# A minibinder against a putative nucleoside-diphosphate sugar epimerase

The starting design, a 65-residue minibinder, laid a four-stranded sheet and a helix against a largely hydrophobic stretch of its target, a putative nucleoside-diphosphate sugar epimerase from Pseudomonadota. All structures and binding outcomes described here were computed; none was measured.

Target: MFGGTGFLGSRIARHLCSHKFPVRIASRHPDVQLQSVAANVHDERSVANALVGAYGAVNAVSLYRERGGETFHSVHVEAAQIVAAQARRAGVERLVHVSGIGADAASPSLYIRKRGEGERAVRAEFAGAFIVRPAVMFGPDDAFLGTVLKLLRRLPIYPMFGRGRTRLQPAHVEDVAEAVVRIIERAEPHPTVFEFGGPTRYSYEQLLRAIAQQAGLSPRLIPIPFAVWHALAWASEILPGLPLTRNQVELMRIDSVSSPEMSGFAELGISPHSIEEILQGMLSNRR

Starting design: DDYLEEFYALDFAELDNGYRYFRLPDDEGFTVDLYVYRDGDYYVFDFYWYDDDGNLFFLRVFFPV

Co-folded model of the target and the binder:
């Protein structure tokens, strides 16, 4: 498993173990507590070594912000192609590639475009590969919800991206991880594409209000034009300052909801948890 | 520097006090004005826009030099 120490990947590994699958974690820094091997998804030889004798492979490696030598192209296209090609050569029977909802090689968003290019590269190397497209994921160690809650508690106002009209369908990370495991277990070779959205589609404004309501807060949401966010992101890429990128701003302009015609949780027998259910548990356990 | 080159694709004016003014395009119908200037150890970005009710909003952001 590639990306097995990440937010989604660690949960996939745990769910695989719960289903009695032996799991090999492939990471750049193999660790003491799990069966793991040294692998760098940019290195064909290390990927090939990690795949020896594997029945299935999951690539959950993802990048949401480019830094240093790691780009969306190198991680989501080139590395994804390497994993798919080496899985094919190793005789892997089931390859699951974690992509994202809305992946589109023609998108104006660099992240979404490279996800779409990555899906095409994976299919070219491994024709029967399963493509998993989760929506925005949430869970206990989720930086997004933690940041939103922190700001809501410290400020009487919340700076909202534009008019808050972008549509989101948040998916619980544990439900997505279970879905990936069930795809590996399936005998059926089709469908090969799954989109995982939670039970509720929100506008961004509605999502912020739902989070605030669970925390017992009533903030004033201030619509800040995307033009302002874009200028700040541009300046932050050149000047020392905010950890904000133009790609992050562009992602907040693009709807991220599952298509009604795509296979999802229901085809795998999963009833997805709502963000309200999970937030209540998270807030009760907050320390 | 490089961020000024990107802004040169927009209408701008240099004001008498050395401030640079930009009218930023927005696809949700906002009209956004930006003033950029240096104040000591900081570049200062002053944003102005109106909501649909005509209320004026102001945001000032400092970037260390």
């Amino acid at each position: 498993m590639f990306g097995g120490t990440g937010f989604l990947g660690s949960r996939i590994a745990r769910h695989l173990c719960s289903h009695k699958f032996p799991v090999r974690i492939a990471s750049r820094h193999p660790d003491v507590q799990l069966q793991s091997v040294a692998a760098n998804v940019h290195d064909e030889r290390s990927v090939a070594n990690a795949l020896v004798g594997a029945y299935g492979a999951v690539n959950a490696v993802s990048l949401y912000r480019e830094r240093g030598g790691e780009t969306f192209h190198s991680v989501h296209v080139e590395a994804a192609q390497i994993v798919a090609a080496q899985a094919r050569r190793a005789g892997v029977e089931r390859l699951v590639h974690v992509s994202g909802i809305g992946a589109d090689a023609a998108s104006p968003s660099l992240y979404i475009r490279k996800r779409g290019e990555g899906e095409r590269a994976v299919r070219a190397e491994f024709a029967g590969a399963f493509i998993v497209r989760p929506a925005v994921m949430f869970g206990p160690d989720d930086a997004f919800l933690g940041t939103v809650l922190k700001l809501l508690r410290r400020l009487p106002i919340y700076p909202m991206f534009g008019r808050g009209r972008t549509r989101l369908q948040p998916a619980h990370v544990e439900d997505v991880a279970e879905a990936v495991v069930r795809i590996i277990e399936r005998a059926e070779p089709h469908p090969t594409v799954f989109e995982f959205g939670g039970p509720t589609r929100y506008s961004y404004e509605q999502l912020l209000r739902a989070i605030a309501q669970q925390a017992g807060l009533s903030p004033r949401l201030i619509p800040i034009p995307f033009a302002v966010w874009h200028a700040l992101a541009w300046a932050s890429e050149i000047l020392p300052g905010l950890p904000l990128t133009r790609n992050q701003v562009e992602l907040m302009r693009i709807d991220s909801v599952s298509s009604p015609e795509m296979s999802g949780f229901a085809e795998l027998g999963i009833s997805p948890h709502s963000i309200e259910e999970i937030l209540q548990g998270m807030l009760s356990n907050r320390r | 520097d490089d961020y000024l080159e990107e802004f040169y694709a927009l209408d701008f004016a240099e004001l008498d006090n050395g401030y640079r003014y930009f009218r930023l395009p927005d696809d949700e119908g906002f009209t956004v004005d930006l003033y950029v200037y240096r104040d000591g150890d900081y570049y200062v970005f002053d944003f102005y826009w109106y909501d649909d009710d005509g209320n004026l909003f102001f945001l000032r952001v400092f970037f260390p030099v």

The binder's sheet covered the target's strand from Ile222 to Ile224, the adjoining Pro225 and the helix from Phe226 to Ile238. The binder's first helix leaned on target Trp234, while acidic side chains paired with target Arg163, Arg246 and Arg253. Each variant was built on, and compared with, the best design so far, called the current lead.

## The sheet and its flanking loops

V32I/V61G altered two binder valines: Val32 lay against target Pro225 and Ala227, and Val61 against Leu232. Predicted affinity decreased, and no reliable pose emerged. Isoleucine may have crowded a close fit, or glycine may have removed packing and loosened the strand.

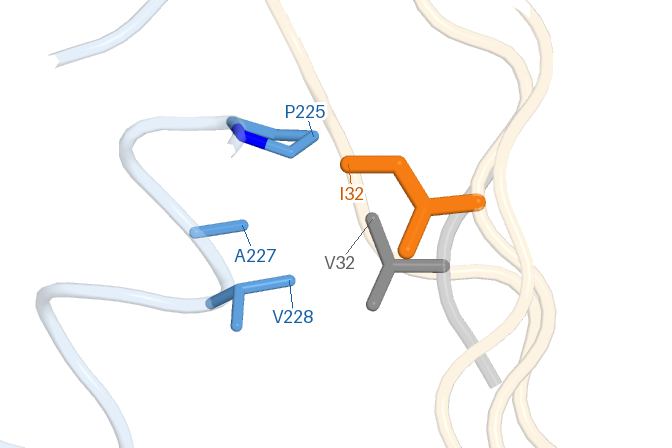
V32I beside target Pro225, Ala227 and Val228, with the old side chain gray, the new one orange and target residues blue. These views use one predicted model apiece and draw its polar contacts as dashes; the text follows the consensus of the predictions, so the two can differ.

In L24A/F45Y, binder Leu24 had rested on target Ala227, and Phe45 on Ala235. The pair was predicted to be deleterious. The complex could not be modelled with confidence, so the shortened leucine and the added hydroxyl both remained possible causes.

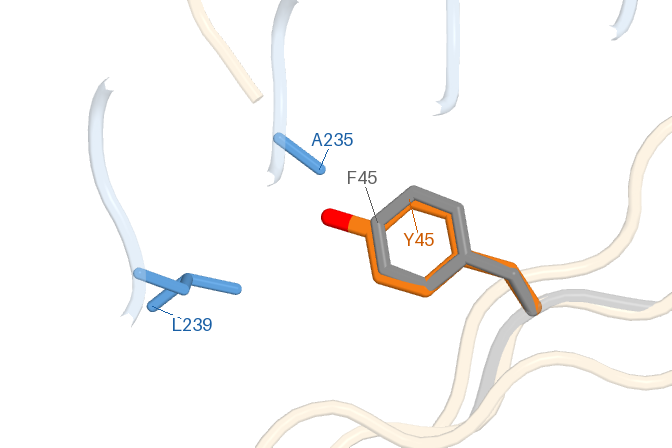
F45Y near target Ala235 and Leu239, with the variant laid onto the earlier design's pose.

F45R/D52W replaced the same phenylalanine along with binder Asp52, which formed a salt bridge to target Arg163. This variant was predicted to be neutral and was not retained. Arg45 found no steady partner, whereas Trp52 packed against Arg163 and Pro223. New packing may have offset the lost contacts.

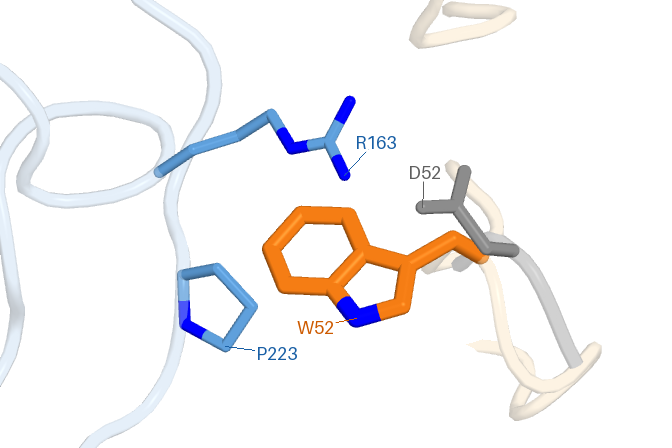
D52W with target Arg163 and Pro223.

D27E/F47I involved binder Asp27, paired with target Arg253, and Phe47, seated on Val228, Ala231 and Leu232. Predicted affinity fell, leaving no dependable pose. Isoleucine may have covered this nonpolar patch less well than a flat ring, although the longer acid could also have contributed.

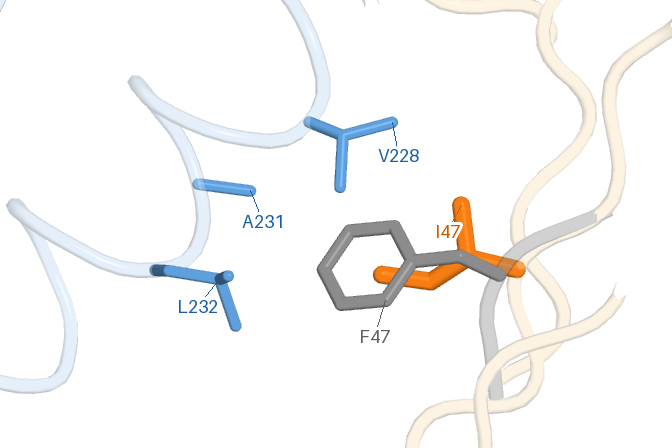
F47I with target Val228, Ala231 and Leu232.

E28Y/Y43W changed binder Glu28, which hydrogen-bonded to target Arg163 and lay against Phe226, and Tyr43, which touched Leu239. The combination was predicted to be deleterious, and its placement was uncertain. Losing the carboxylate that bonded to the Arg163 backbone was one plausible cause, and the bulk of tryptophan another.

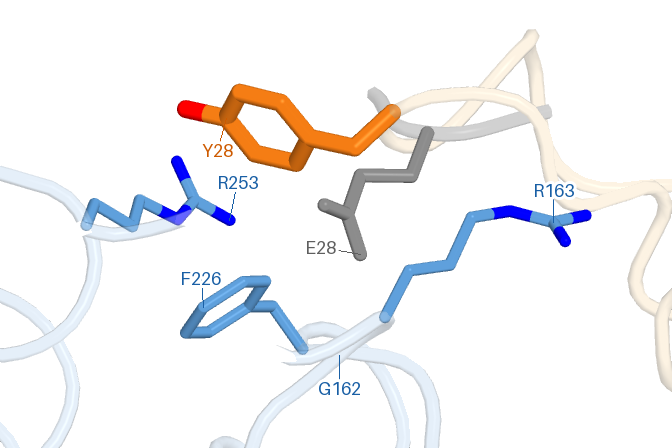
E28Y with target Gly162, Arg163, Phe226 and Arg253.

In E6M/F47W, Phe47 was replaced together with binder Glu6, which hydrogen-bonded to target Trp234 and paired with Arg246. Predicted affinity was essentially unchanged, so the starting design remained the current lead. Met6 made no lasting contact, and Trp47 kept Val228 and Ala231 but lost Leu232. The pose shifted, bringing binder Tyr3 onto Ala227 and His230, which suggested that a larger ring could be accommodated with some rearrangement.

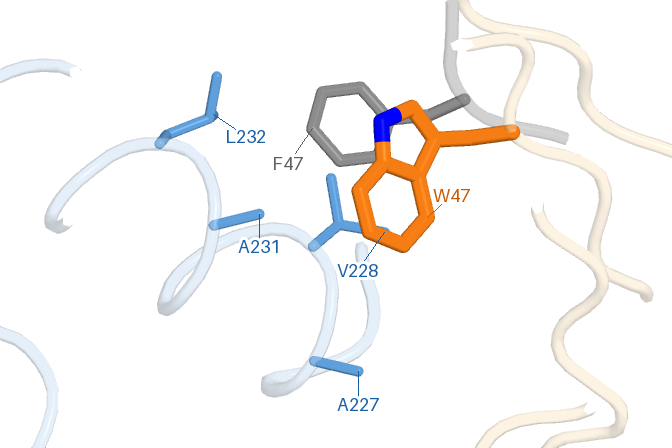
F47W with target Ala227, Val228, Ala231 and Leu232.

## The second and fourth strands and their neighbors

F30Y/T31I changed binder Phe30, packed against target Arg163 and Pro225, and Thr31, which had no steady target contact. Predicted affinity increased, and this variant became the current lead. Tyr30 kept both partners and Ile31 stayed off the target. Binder Glu28 gained contact with Gly162, while Trp49 lost a hydrogen bond to the Pro223 backbone. These small changes did not clearly explain the gain.

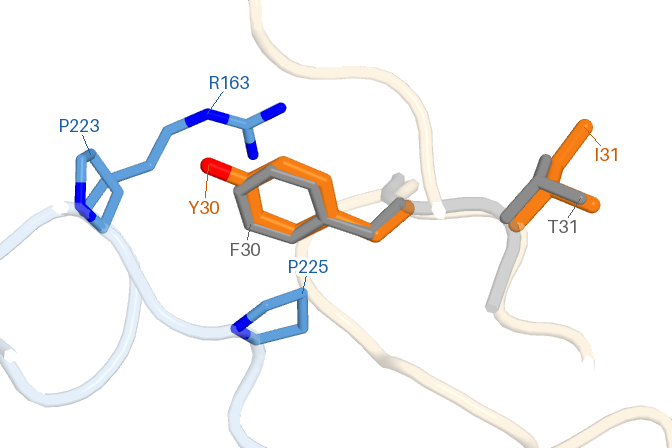
F30Y/T31I with target Arg163, Pro223 and Pro225.

F47Y/P64L combined another replacement of Phe47, over target Val228, Ala231 and Leu232, with one of binder Pro64, which only grazed Pro240. Predicted affinity decreased sharply, and no credible pose remained. A hydroxyl may have been costly to bury on that patch, but losing the proline could also have altered the strand's end.

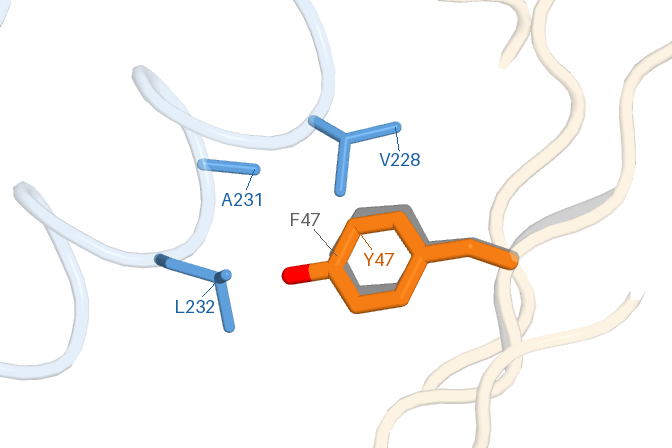
F47Y with target Val228, Ala231 and Leu232.

E6D/Y30M shortened binder Glu6, by now only brushing target Trp234, and replaced Tyr30, which lay on Arg163 and Pro225. The pair was predicted to be strongly deleterious. No pose was reliable, but flexible methionine may have been a poor substitute for a ring against arginine and proline.

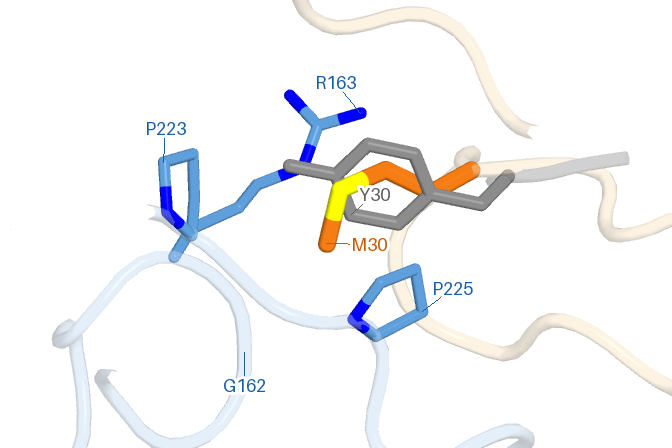
Y30M with target Gly162, Arg163, Pro223 and Pro225.

E6D/F63V coupled the same shortening with replacement of binder Phe63, which spanned target Leu232, Ala235 and Leu239. Predicted affinity decreased. Asp6 had no steady contact, Val63 scarcely reached Ala235, and binder Phe7, Tyr43 and Phe45 also lost packing. The large ring probably supported this end of the interface, although Asp6 could not be ruled out as a cause.

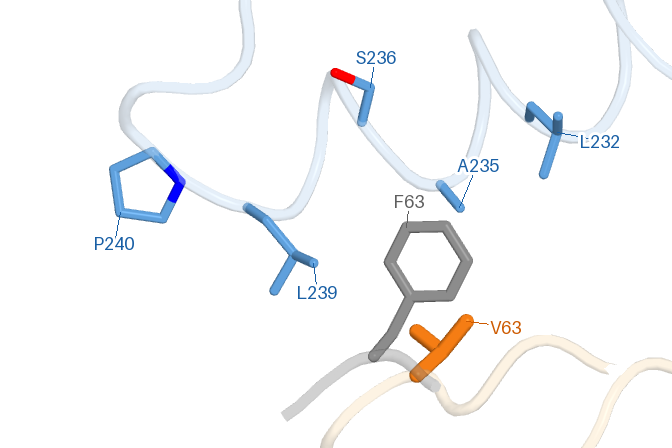
F63V with target Leu232, Ala235, Ser236, Leu239 and Pro240.

## The first helix and the acidic loop

Y8E/P25Y replaced binder Tyr8, which had no steady target contact, and Pro25, which lightly touched target Ala227. A large increase in predicted affinity made this the current lead. Glu8 hydrogen-bonded to target His230, packed on Trp234 and formed a salt bridge with Arg246. Binder Leu4 reached His230, and Leu10 and Phe12 joined the packing on Trp234, while Tyr25 remained marginal. The carboxylate plausibly anchored the helix, though exchanging the proline may also have helped the fold.

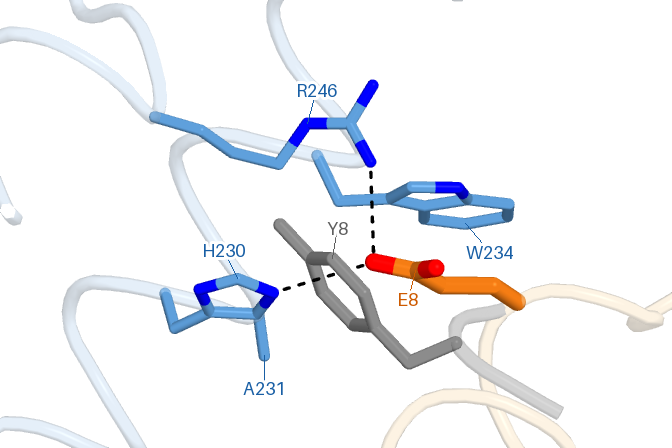
Y8E with target His230, Ala231, Trp234 and Arg246.

E8F/E28D changed both that anchor at target His230, Trp234 and Arg246 and binder Glu28, beside Arg163 and Phe226. The result was predicted to be highly deleterious. Phe8 lay on Ala227 and His230 without the polar bonds, and binder Phe7 and Leu10 left Trp234. Asp28 kept only its main-chain bond to Arg163, apparently being too short for glutamate's other contacts.

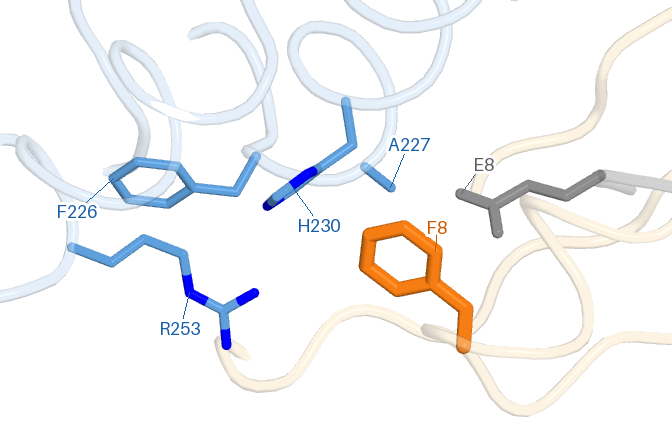
E8F with target Phe226, Ala227, His230 and Arg253, with the old binder laid onto the new pose.

## Around the target's strand and Pro225

V32A/F57L reduced binder Val32, now against target Pro225 and Val228, and Phe57, against Ile222. Predicted affinity dropped steeply, and the binder had no well-defined placement. Alanine may have left a cavity near the middle of the interface, although the effect of leucine could not be separated.

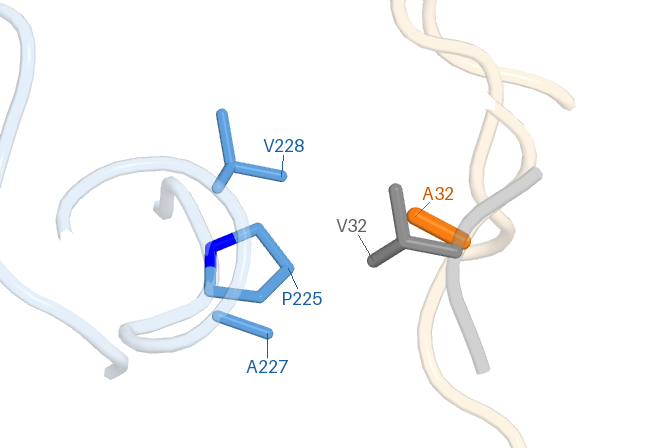
V32A with target Pro225, Ala227 and Val228.

E28M/F57W again replaced Glu28, at target Arg163 and Phe226, and Phe57, at Ile222. It too was predicted to be strongly deleterious. Trp57 still packed on Ile222. Met28 retained Phe226 and its main-chain bond but could not supply the side-chain bond to the Arg163 backbone, a likely contributor to the loss.

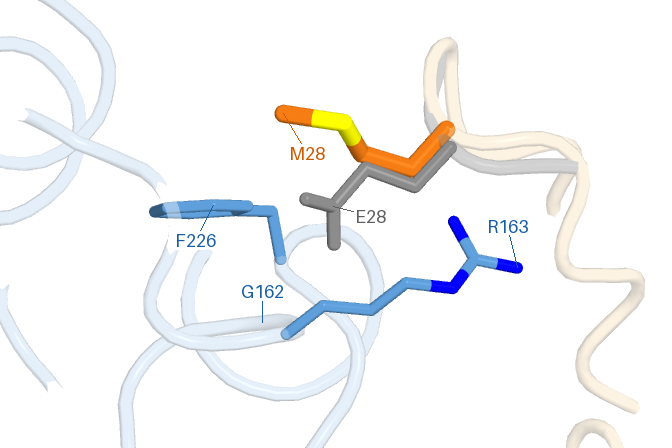
E28M with target Gly162, Arg163 and Phe226.

D1P/F57M changed binder Asp1, which made no steady target contact, and Phe57, on target Ile222. The pair was predicted to be beneficial and became the current lead. Pro1 stayed clear of the target and Met57 only skimmed Ile222. The contacts did not explain the gain, but close packing on Ile222 appeared dispensable.

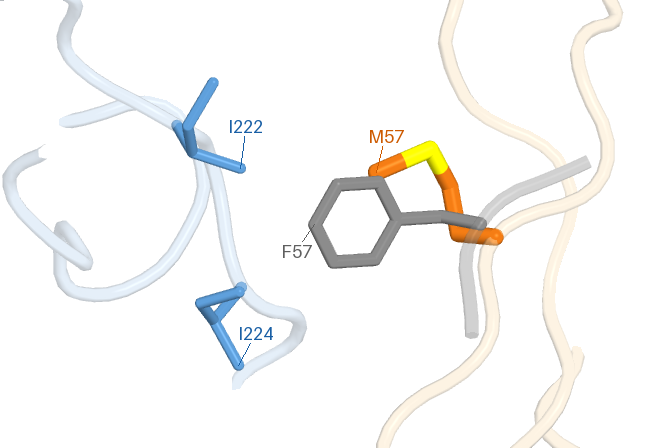
F57M with target Ile222 and Ile224.

E8H/Y30W replaced binder Glu8, at target His230, Trp234 and Arg246, and Tyr30, on Arg163 and Pro225. Predicted affinity decreased. Trp30 extended to Gly162 and Pro223, but His8 barely met His230. Although binder Glu6 took over the Arg246 salt bridge, Leu4, Leu10 and Phe12 lost their packing, suggesting that the weakened helix anchor outweighed any benefit of the broader ring.

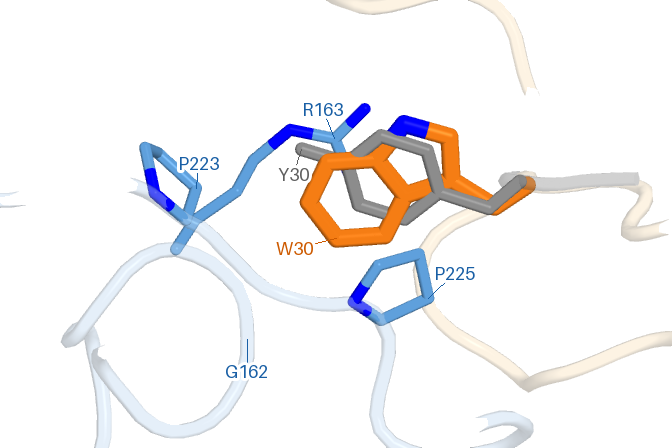
Y30W with target Gly162, Arg163, Pro223 and Pro225.

## The interface as a whole

The best design carried D1P/Y8E/P25Y/F30Y/T31I/F57M. Its predicted affinity was far higher than that of the starting design, and its interface was modelled with confidence.

Final design: PDYLEEFEALDFAELDNGYRYFRLYDDEGYIVDLYVYRDGDYYVFDFYWYDDDGNLMFLRVFFPV

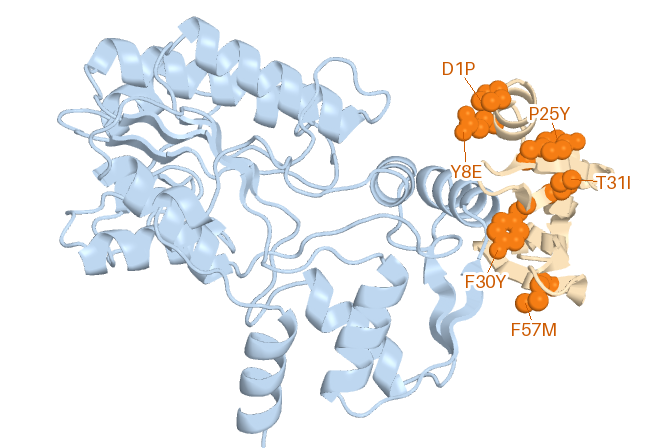
The whole final complex, with the target pale blue, the binder pale orange and side chains that differ from the start as orange spheres.

Because replacements always came in pairs, preferences at single positions remained inferences. The predictions favored a nonpolar sheet face, with binder Val32 against target Pro225 and Val228, a hydroxyl-free aromatic ring at position 47 over Val228 and Ala231, and Phe63 across Leu232, Ala235 and Leu239. An aromatic side chain at position 30, tyrosine in the best design, suited target Arg163 and Pro225.

At the edges, they favored two binder glutamates: Glu8 meeting target His230 and Arg246, with hydrophobic neighbors gathered around Trp234, and Glu28 reaching the Arg163 backbone. Contacts from binder positions 6, 45, 52 and 57 appeared more negotiable. The changes to avoid, by these predictions, were replacing either anchoring glutamate, shrinking the sheet's central hydrophobic side chains, and placing a hydroxyl on the target helix's nonpolar face.